# Tuning a minibinder against Elongin-B

The target is Elongin-B: MDVFLMIRRKKLTIFTDAKDTTTVLELKKIIEGILKIPPQDQQLFNKDNTIMEDDRMLQDYGLTSATAKAQSPATVGLAVRESVDTFEHLELTPYSAPPDLPDVMKSQEANGQEQSS

The starting binder is: GNYGDEEIIYFYLRDGEDSLIIEVTIKNGKPEVKIIEVKAKSKKRLKKLLNPEKHQFILKAMKEALEKHFGIKVELDEKEIIADILKKQ

Structure prediction before any mutation:
Amino acid sequence: MDVFLMIRRKKLTIFTDAKDTTTVLELKKIIEGILKIPPQDQQLFNKDNTIMEDDRMLQDYGLTSATAKAQSPATVGLAVRESVDTFEHLELTPYSAPPDLPDVMKSQEANGQEQSS
Amino acid sequence: GNYGDEEIIYFYLRDGEDSLIIEVTIKNGKPEVKIIEVKAKSKKRLKKLLNPEKHQFILKAMKEALEKHFGIKVELDEKEIIADILKKQ
Repeated sequence: MDVFLMIRRKKLTIFTDAKDTTTVLELKKIIEGILKIPPQDQQLFNKDNTIMEDDRMLQDYGLTSATAKAQSPATVGLAVRESVDTFEHLELTPYSAPPDLPDVMKSQEANGQEQSS
Repeated sequence: GNYGDEEIIYFYLRDGEDSLIIEVTIKNGKPEVKIIEVKAKSKKRLKKLLNPEKHQFILKAMKEALEKHFGIKVELDEKEIIADILKKQ
């Protein structure tokens, strides 16, 4: 059965489809073809921020034709390895414009607005 | 970064061993569409890869994302896209 995915990392989005029987490793290889990041440097997350394991199928994480529809694709989060022990923090930024937020700064800066840089 | 945090959207169309990757980068509110990769055994296979019945989701998502994010109508003319892709093969 077809599943429809929106793979998100910060301001990056990949729209693709797969099968409910596609493995997580296969999905990482699809992503490698686009981003040139090997699967071992990828960490994928389902909707509850659960880390998805390479040997499991998408359907094992509730990604099915009923939950990952063409008109409402399922989001899969992507984090990339930064060091031997560490992946980047998973963070999904909305579309549209870059955040000019003023909000003065993001958290440490954030509280309201923009800044600079 | 700052406004250099560009939005990047990839659309990955696949059909067996054939594939097409399209990148849309949004810079300063303007979309730039770039064909990143074309893997197809023939021109005929590439045209099948762009078949709306099979890849309707991705083609629709591409059009909707471009129109929604940029407020512009992007013509994803299959004929023109195929012609550009085939020139690169």

Every structure and binding outcome here is a prediction from modeled complexes, not a measurement.

## 1. Y12M

With Y12M in place, predicted binding is about the same as for the starting design. Binder Y12 sits on the first strand, pairs its backbone with target F15 and rests against target I30 and I34. Methionine keeps all of this and adds backbone pairing with target D17. A flexible hydrophobic chain seems to serve as well as the ring, but with no clear gain, Y12 stays.

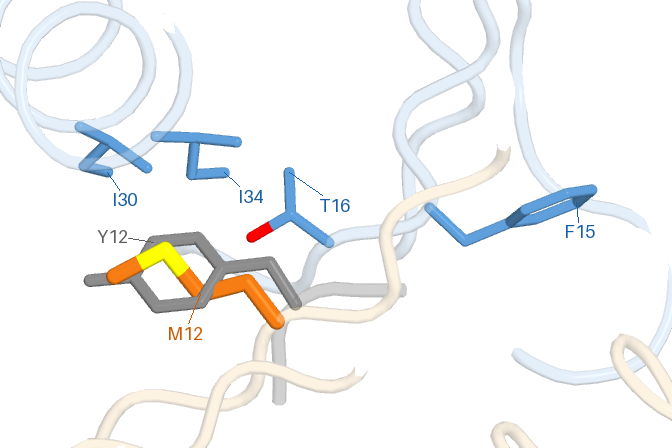
Y12M beside target F15, T16, I30 and I34, with the old side chain in gray, the new one in orange and target residues in blue. These views use one predicted model apiece and draw its polar contacts as dashes; the description keeps to bonds found in a majority of the models.

## 2. E7N

With E7N in place, the binder is predicted to outperform the starting design. This loop position, just before the first strand, lies against target K11 as either glutamate or asparagine, though the binder shifts on the target. Removing a negative charge beside a lysine is not an obvious benefit, and the contacts don't explain the gain. This candidate becomes the best design so far.

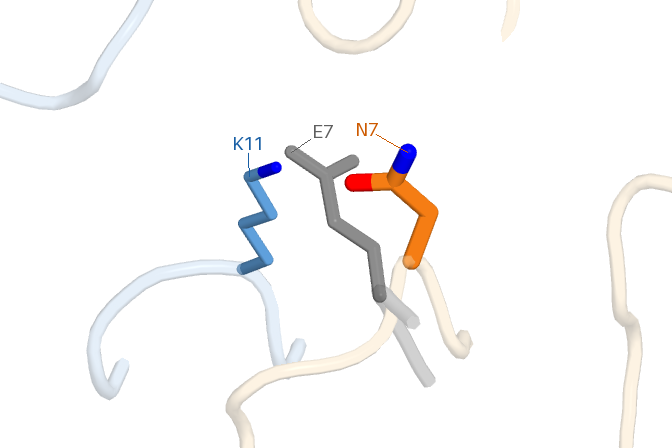
E7N beside target K11, with the old binder overlaid on the new pose.

## 3. Y3S

The Y3S substitution reduces predicted affinity. Y3, in the binder's opening loop, only grazes target L35, and serine makes no lasting contact. The binder repositions, its I9 gaining contact with target T13 while its E53 leaves target A70. The tyrosine may help settle the binding orientation despite touching so little, and it is kept.

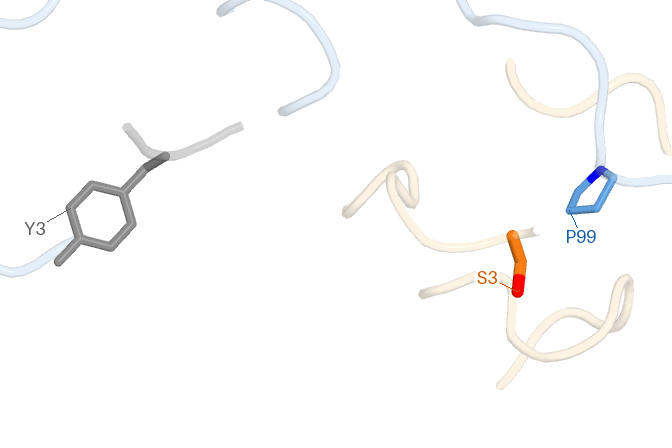
Y3S with target P99, the old binder overlaid on the new pose.

## 4. P52L and K54G

Carrying P52L and K54G, the binder is expected to hold the target more loosely. Both positions are in its second helix. Position 52 has no stable target contact before or after, but K54 forms a salt bridge with target D17, whereas glycine merely brushes target F4 and A70.

The pose changes, with binder H55 now hydrogen bonding to target D17 and binder E53 leaving target F4 and A70. The lost salt bridge and glycine's poor fit in helices are plausible costs, but P52L could contribute too. Neither mutation is kept.

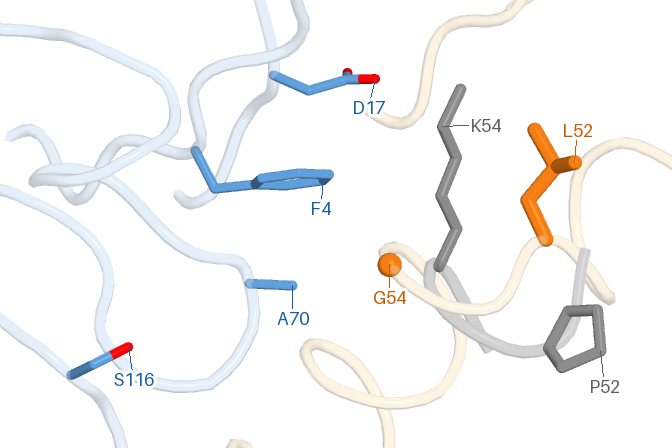
K54G and P52L with target F4, D17, A70 and S116.

## 5. K60H

With K60H in place, modeled binding is about as strong as for the best design so far. Binder K60, on the second helix, makes only glancing contact with target V104. Histidine leans on target Q71 instead, and binder I21 picks up target I34. These new contacts bring no evident advantage, so lysine stays.

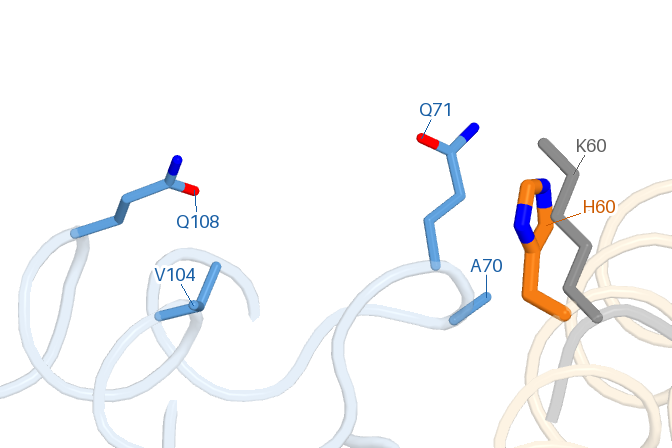
K60H near target A70, Q71, V104 and Q108.

## 6. K60L

With K60L in place, the binder is predicted to match the best design so far. Leucine also trades the light touch on target V104 for packing against target Q71, this time with a shift in pose. Charged, aromatic and aliphatic side chains all fare alike here, which suggests a tolerant position. K60 is retained.

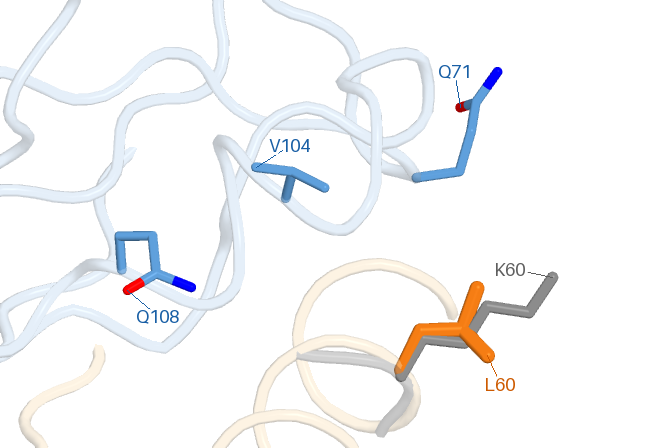
K60L near target Q71, V104 and Q108.

## 7. P52N

The P52N substitution lowers computed affinity. Neither residue stays in contact with the target, yet the binder moves. Its R14 loses a backbone hydrogen bond to target D17 and its E53 leaves target F4, while new contacts include a salt bridge from binder E37 to target K36. Proline's rigidity may help position the second helix, which would also fit candidate 4. P52 stays.

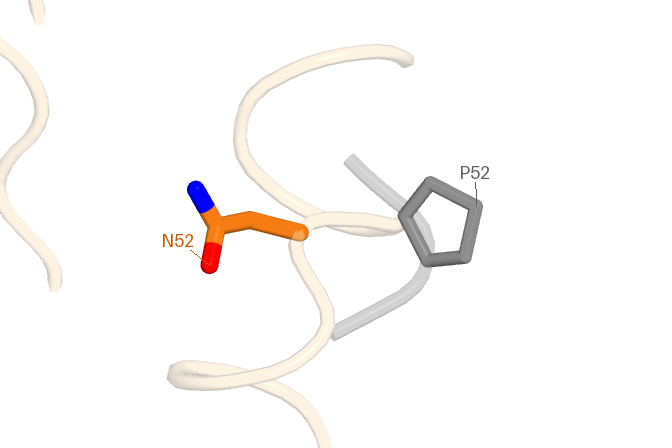
P52N, with the old binder overlaid on the new pose and no target residue close enough to draw.

## 8. F11L

For F11L, the prediction is looser binding. Binder F11, on the first strand, lies against target F15, and so does leucine. The pose shifts, however, and although some packing appears elsewhere, binder R14 loses its hold on target D17 and I30. A broad aromatic ring probably fits against the target's phenylalanine better than a smaller branched chain does. F11 is kept.

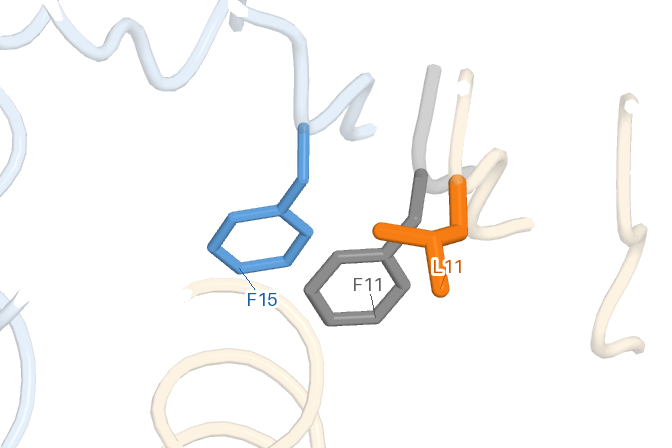
F11L against target F15.

## 9. E6K and H69Q

With E6K and H69Q in place, predicted binding is stronger than for the best design so far. Binder loop position 6 skims target K11 and L12 with either charge. On the second helix, H69 hydrogen bonds to target R8, while glutamine bonds instead to target T13 and the backbone of target K11.

Glutamine's amide can both donate and accept hydrogen bonds, and it may tie the helix to the same target strand that the binder's first strand pairs with. That is an appealing explanation, but the mutations arrive together and the credit can't be divided. Both are carried forward.

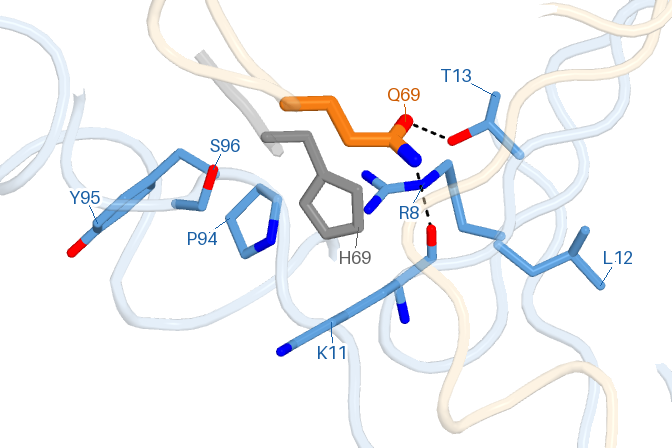
H69Q among target R8, K11, T13 and Y95.

## 10. N7Y and G71W

With N7Y and G71W in place, the binder is predicted to fall far short of the best design so far. Tyrosine at binder position 7 keeps the contact with target K11, reaches target Y95 and hydrogen bonds to the backbone of target P94. Tryptophan covers target A97 and P98, where the binder's loop glycine scarcely reached P98.

But the binder shifts, and its Q69 loses the hydrogen bonds to target K11 and T13. The added bulk may pull it out of a better arrangement, though either mutation could be responsible. Both are dropped.

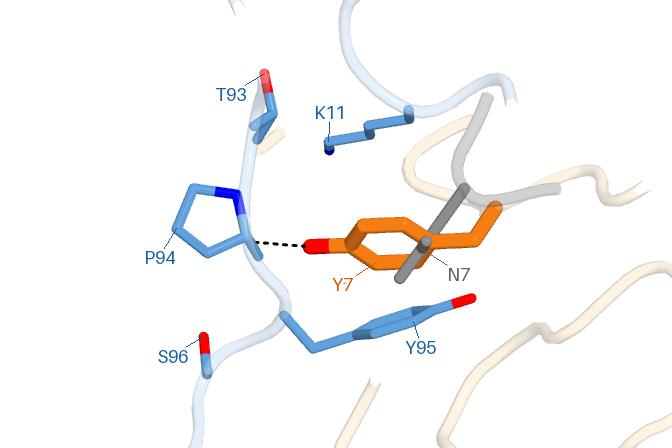
N7Y among target K11, P94, Y95 and S96.

## 11. E53F

The E53F substitution sharply reduces predicted affinity. Binder E53, on the second helix, nestles against target F4 and A70 despite sitting near the like charge of target D2. Phenylalanine removes that repulsion but also loses the packing, and only brushes target Q71. The rigid ring apparently cannot settle where the flexible glutamate does, so E53 stays.

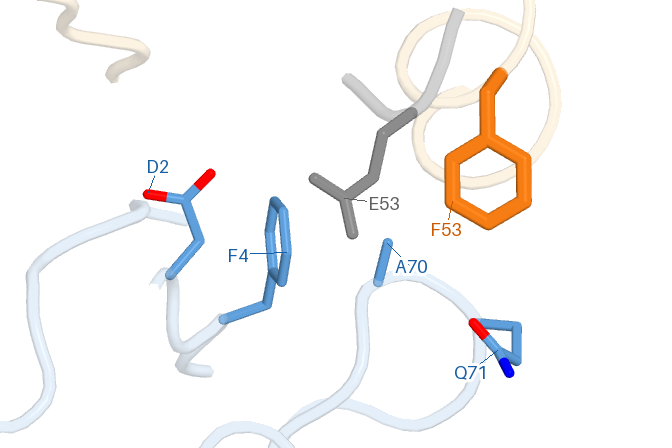
E53F near target D2, F4, A70 and Q71.

## 12. F11V

With F11V, the binder is expected to grip the target less tightly. Valine still touches target F15, while binder E53 loses contact with target A70. Valine generally suits strands, but like leucine it offers less surface than phenylalanine. The two results suggest that this position needs more than simply being hydrophobic. F11 remains.

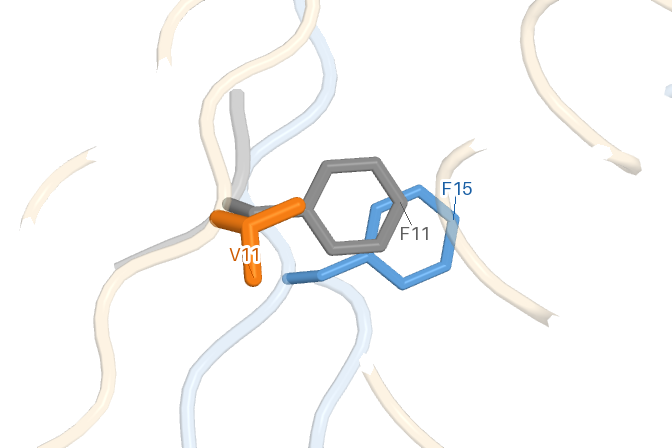
F11V against target F15.

## 13. K68P

With K68P in place, modeled binding is weaker than for the best design so far. Lysine and proline both make only light contact with target Y95 and S96, but the neighboring binder Q69 loses its hydrogen bond to target T13. Proline lacks the backbone NH that a helix relies on, so it probably distorts this part of the second helix. It is not kept.

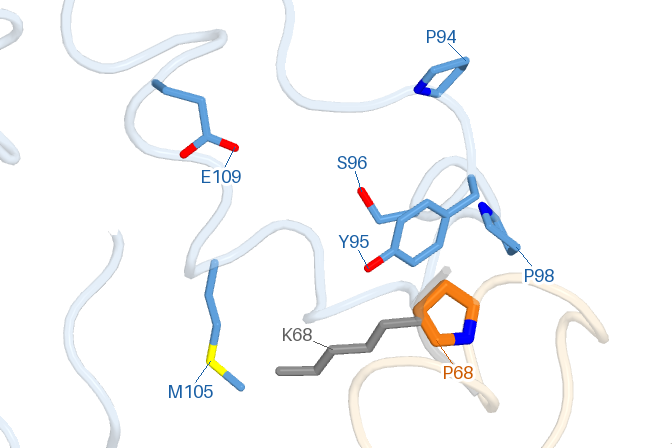
K68P near target P94, Y95, S96 and P98.

## 14. K6V and N7L

With K6V and N7L in place, the binder is predicted to underperform the best design so far by a wide margin. Valine at binder position 6 still skims target K11 but no longer L12. Leucine at position 7 keeps target K11 and extends to target Y95.

As in candidate 10, the pose shifts and binder Q69 loses its bonds to target K11 and T13. A larger, more hydrophobic residue at position 7 may compete with Q69 for this region, though both candidates carry a second mutation. K6 and N7 stay.

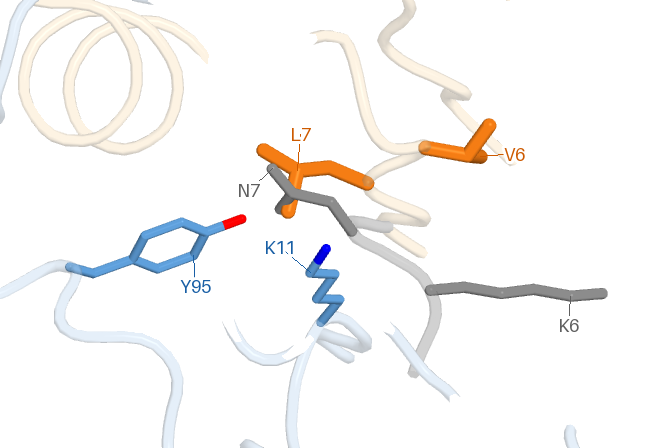
N7L and K6V near target K11 and Y95, with the old binder overlaid on the new pose.

## 15. K68R

The K68R substitution is roughly neutral for predicted affinity. Where the binder's lysine grazes target Y95 and S96, arginine packs against Y95 and forms backbone hydrogen bonds with S96. Unlike proline, both are comfortable in a helix, which may matter more here than the added contacts. K68 is retained.

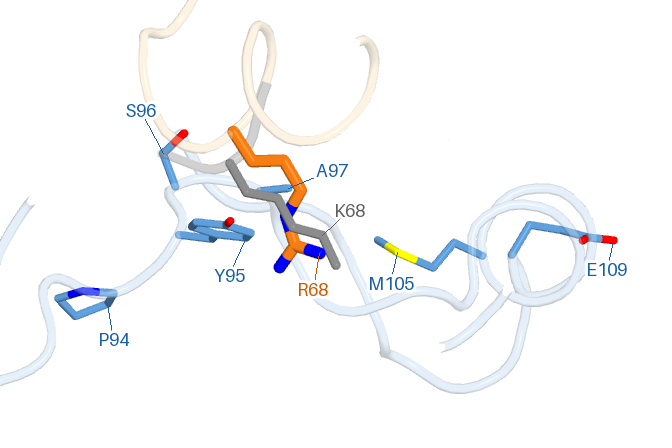
K68R near target P94, Y95, S96 and A97.

## 16. R14Y

For R14Y, the modeled complex points to looser binding. R14, on the binder's first strand, hydrogen bonds through its backbone to target D17 and lays its side chain against target I30. Tyrosine keeps the bond but loses I30, and binder K54 leaves target F4. Extra contacts from binder Y10 and Y12 don't make up the difference. Arginine's long, flexible chain seems the better fit, and it stays.

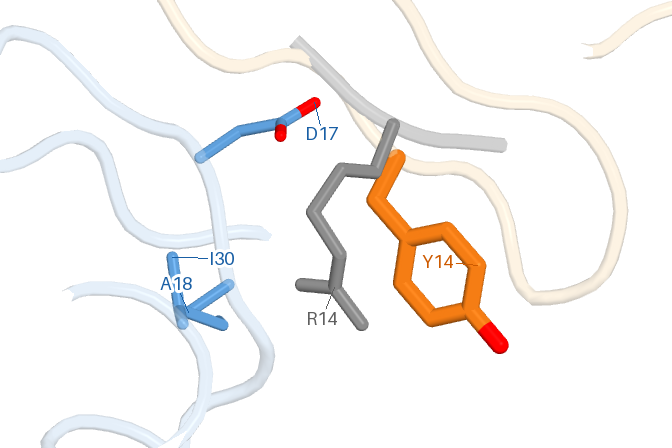
R14Y near target D17, A18 and I30.

## 17. Y12Q

With Y12Q in place, predicted binding is weaker than for the best design so far. Glutamine preserves the strand pairing with target F15, extends it to target D17 and hydrogen bonds to target T16. It still reaches target I34 but gives up I30. Methionine covered both isoleucines and was tolerated, so this patch likely needs nonpolar cover more than it needs polar bonds. Y12 is kept.

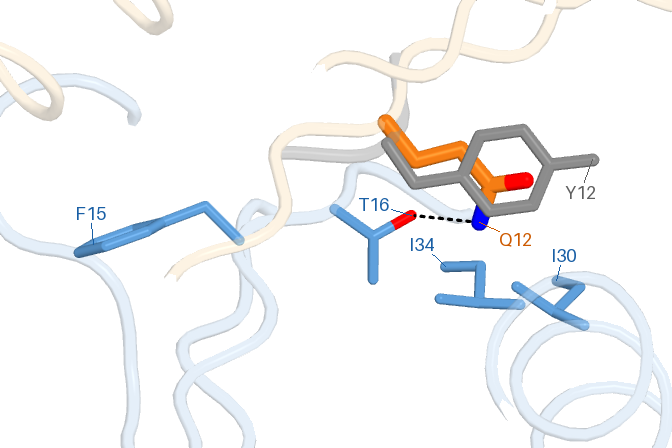
Y12Q beside target F15, T16, I30 and I34.

## 18. I58L

With I58L in place, the binder is predicted to outperform the best design so far. Neither side chain at this second-helix position holds a contact with the target, so the contacts offer no explanation. Leucine generally suits helices better than beta-branched isoleucine, and it may steady the neighboring binder F57, which lies against the target. I58L is carried forward.

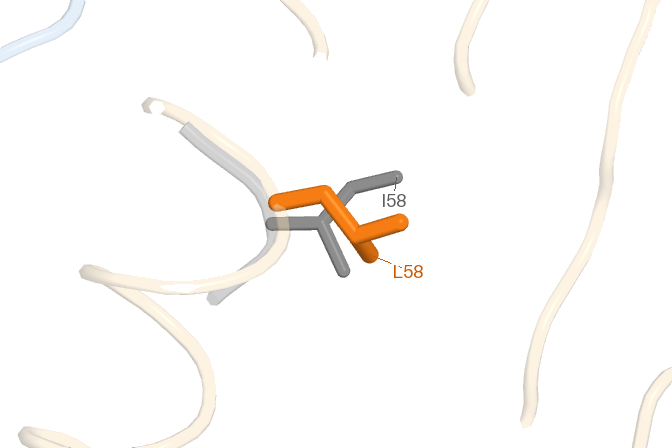
I58L, with no target residue close enough to draw.

## 19. I9V

The I9V substitution leaves predicted affinity about unchanged. Both residues sit on the binder's first strand and touch target F15. Both are also beta-branched and hydrophobic, so isoleucine's extra carbon appears dispensable. With nothing gained, I9 stays.

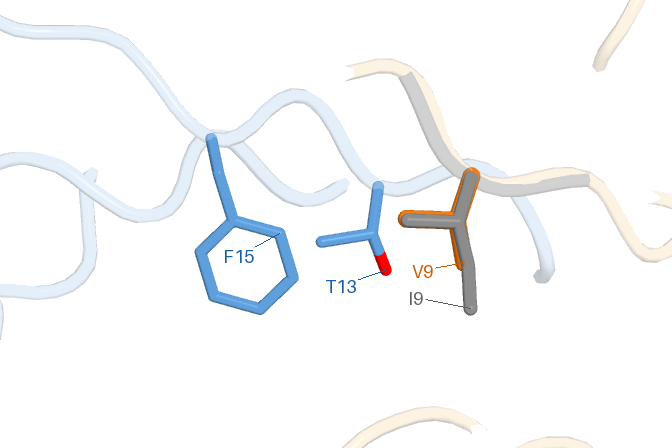
I9V near target T13 and F15.

## The final design

The best design overall is candidate 18, which carries E6K, E7N, I58L and H69Q. It is predicted to bind far better than the starting design, and its interface is modeled with confidence.

Its sequence is: GNYGDKNIIYFYLRDGEDSLIIEVTIKNGKPEVKIIEVKAKSKKRLKKLLNPEKHQFLLKAMKEALEKQFGIKVELDEKEIIADILKKQ

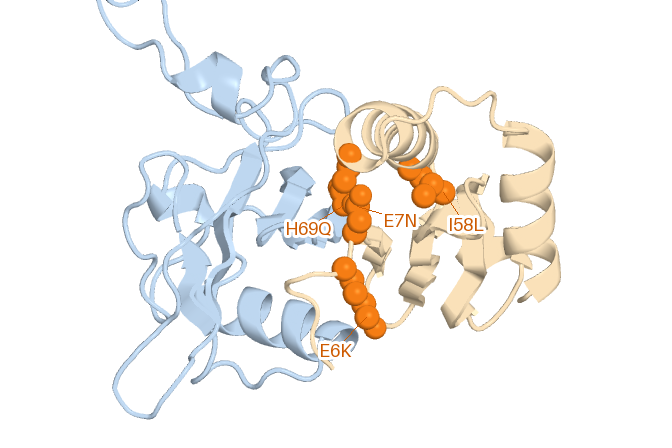
The final complex, with the target in pale blue, the binder in pale orange and side chains that differ from the start as orange spheres.

## What Elongin-B wants from a binder

The predictions favor a strand that pairs, through binder I8, Y10 and Y12, with the target backbone from K11 to F15. On one face, binder Y10 covers target L12, I14 and I34, while position 12 needs a tyrosine or methionine able to cover target I30 and I34. Arginine is preferred over tyrosine at binder position 14. On the other face, target F15 is surrounded by binder I9, F11, F57, A61 and A65. Position 11 does best as an aromatic, while position 9 accepts valine.

Along the second helix, binder F57 spans target F4, F15, T16, A70 and P73. The favored design keeps E53 against target F4 and A70, K54 paired with target D17, and Q69 hydrogen bonded to target K11 and T13. Proline at binder position 52 and leucine at 58 are preferred without steady target contact. Position 60 is permissive, and 68 takes lysine or arginine.

The predictions also favor a small, polar asparagine at binder position 7 and keeping the tyrosine at 3. They argue against shrinking binder F11, or placing glutamine at 12, phenylalanine at 53 or proline at 68. Be wary, too, of bulky loop residues that reach the target's 94–98 stretch at the expense of binder Q69's hydrogen bonds.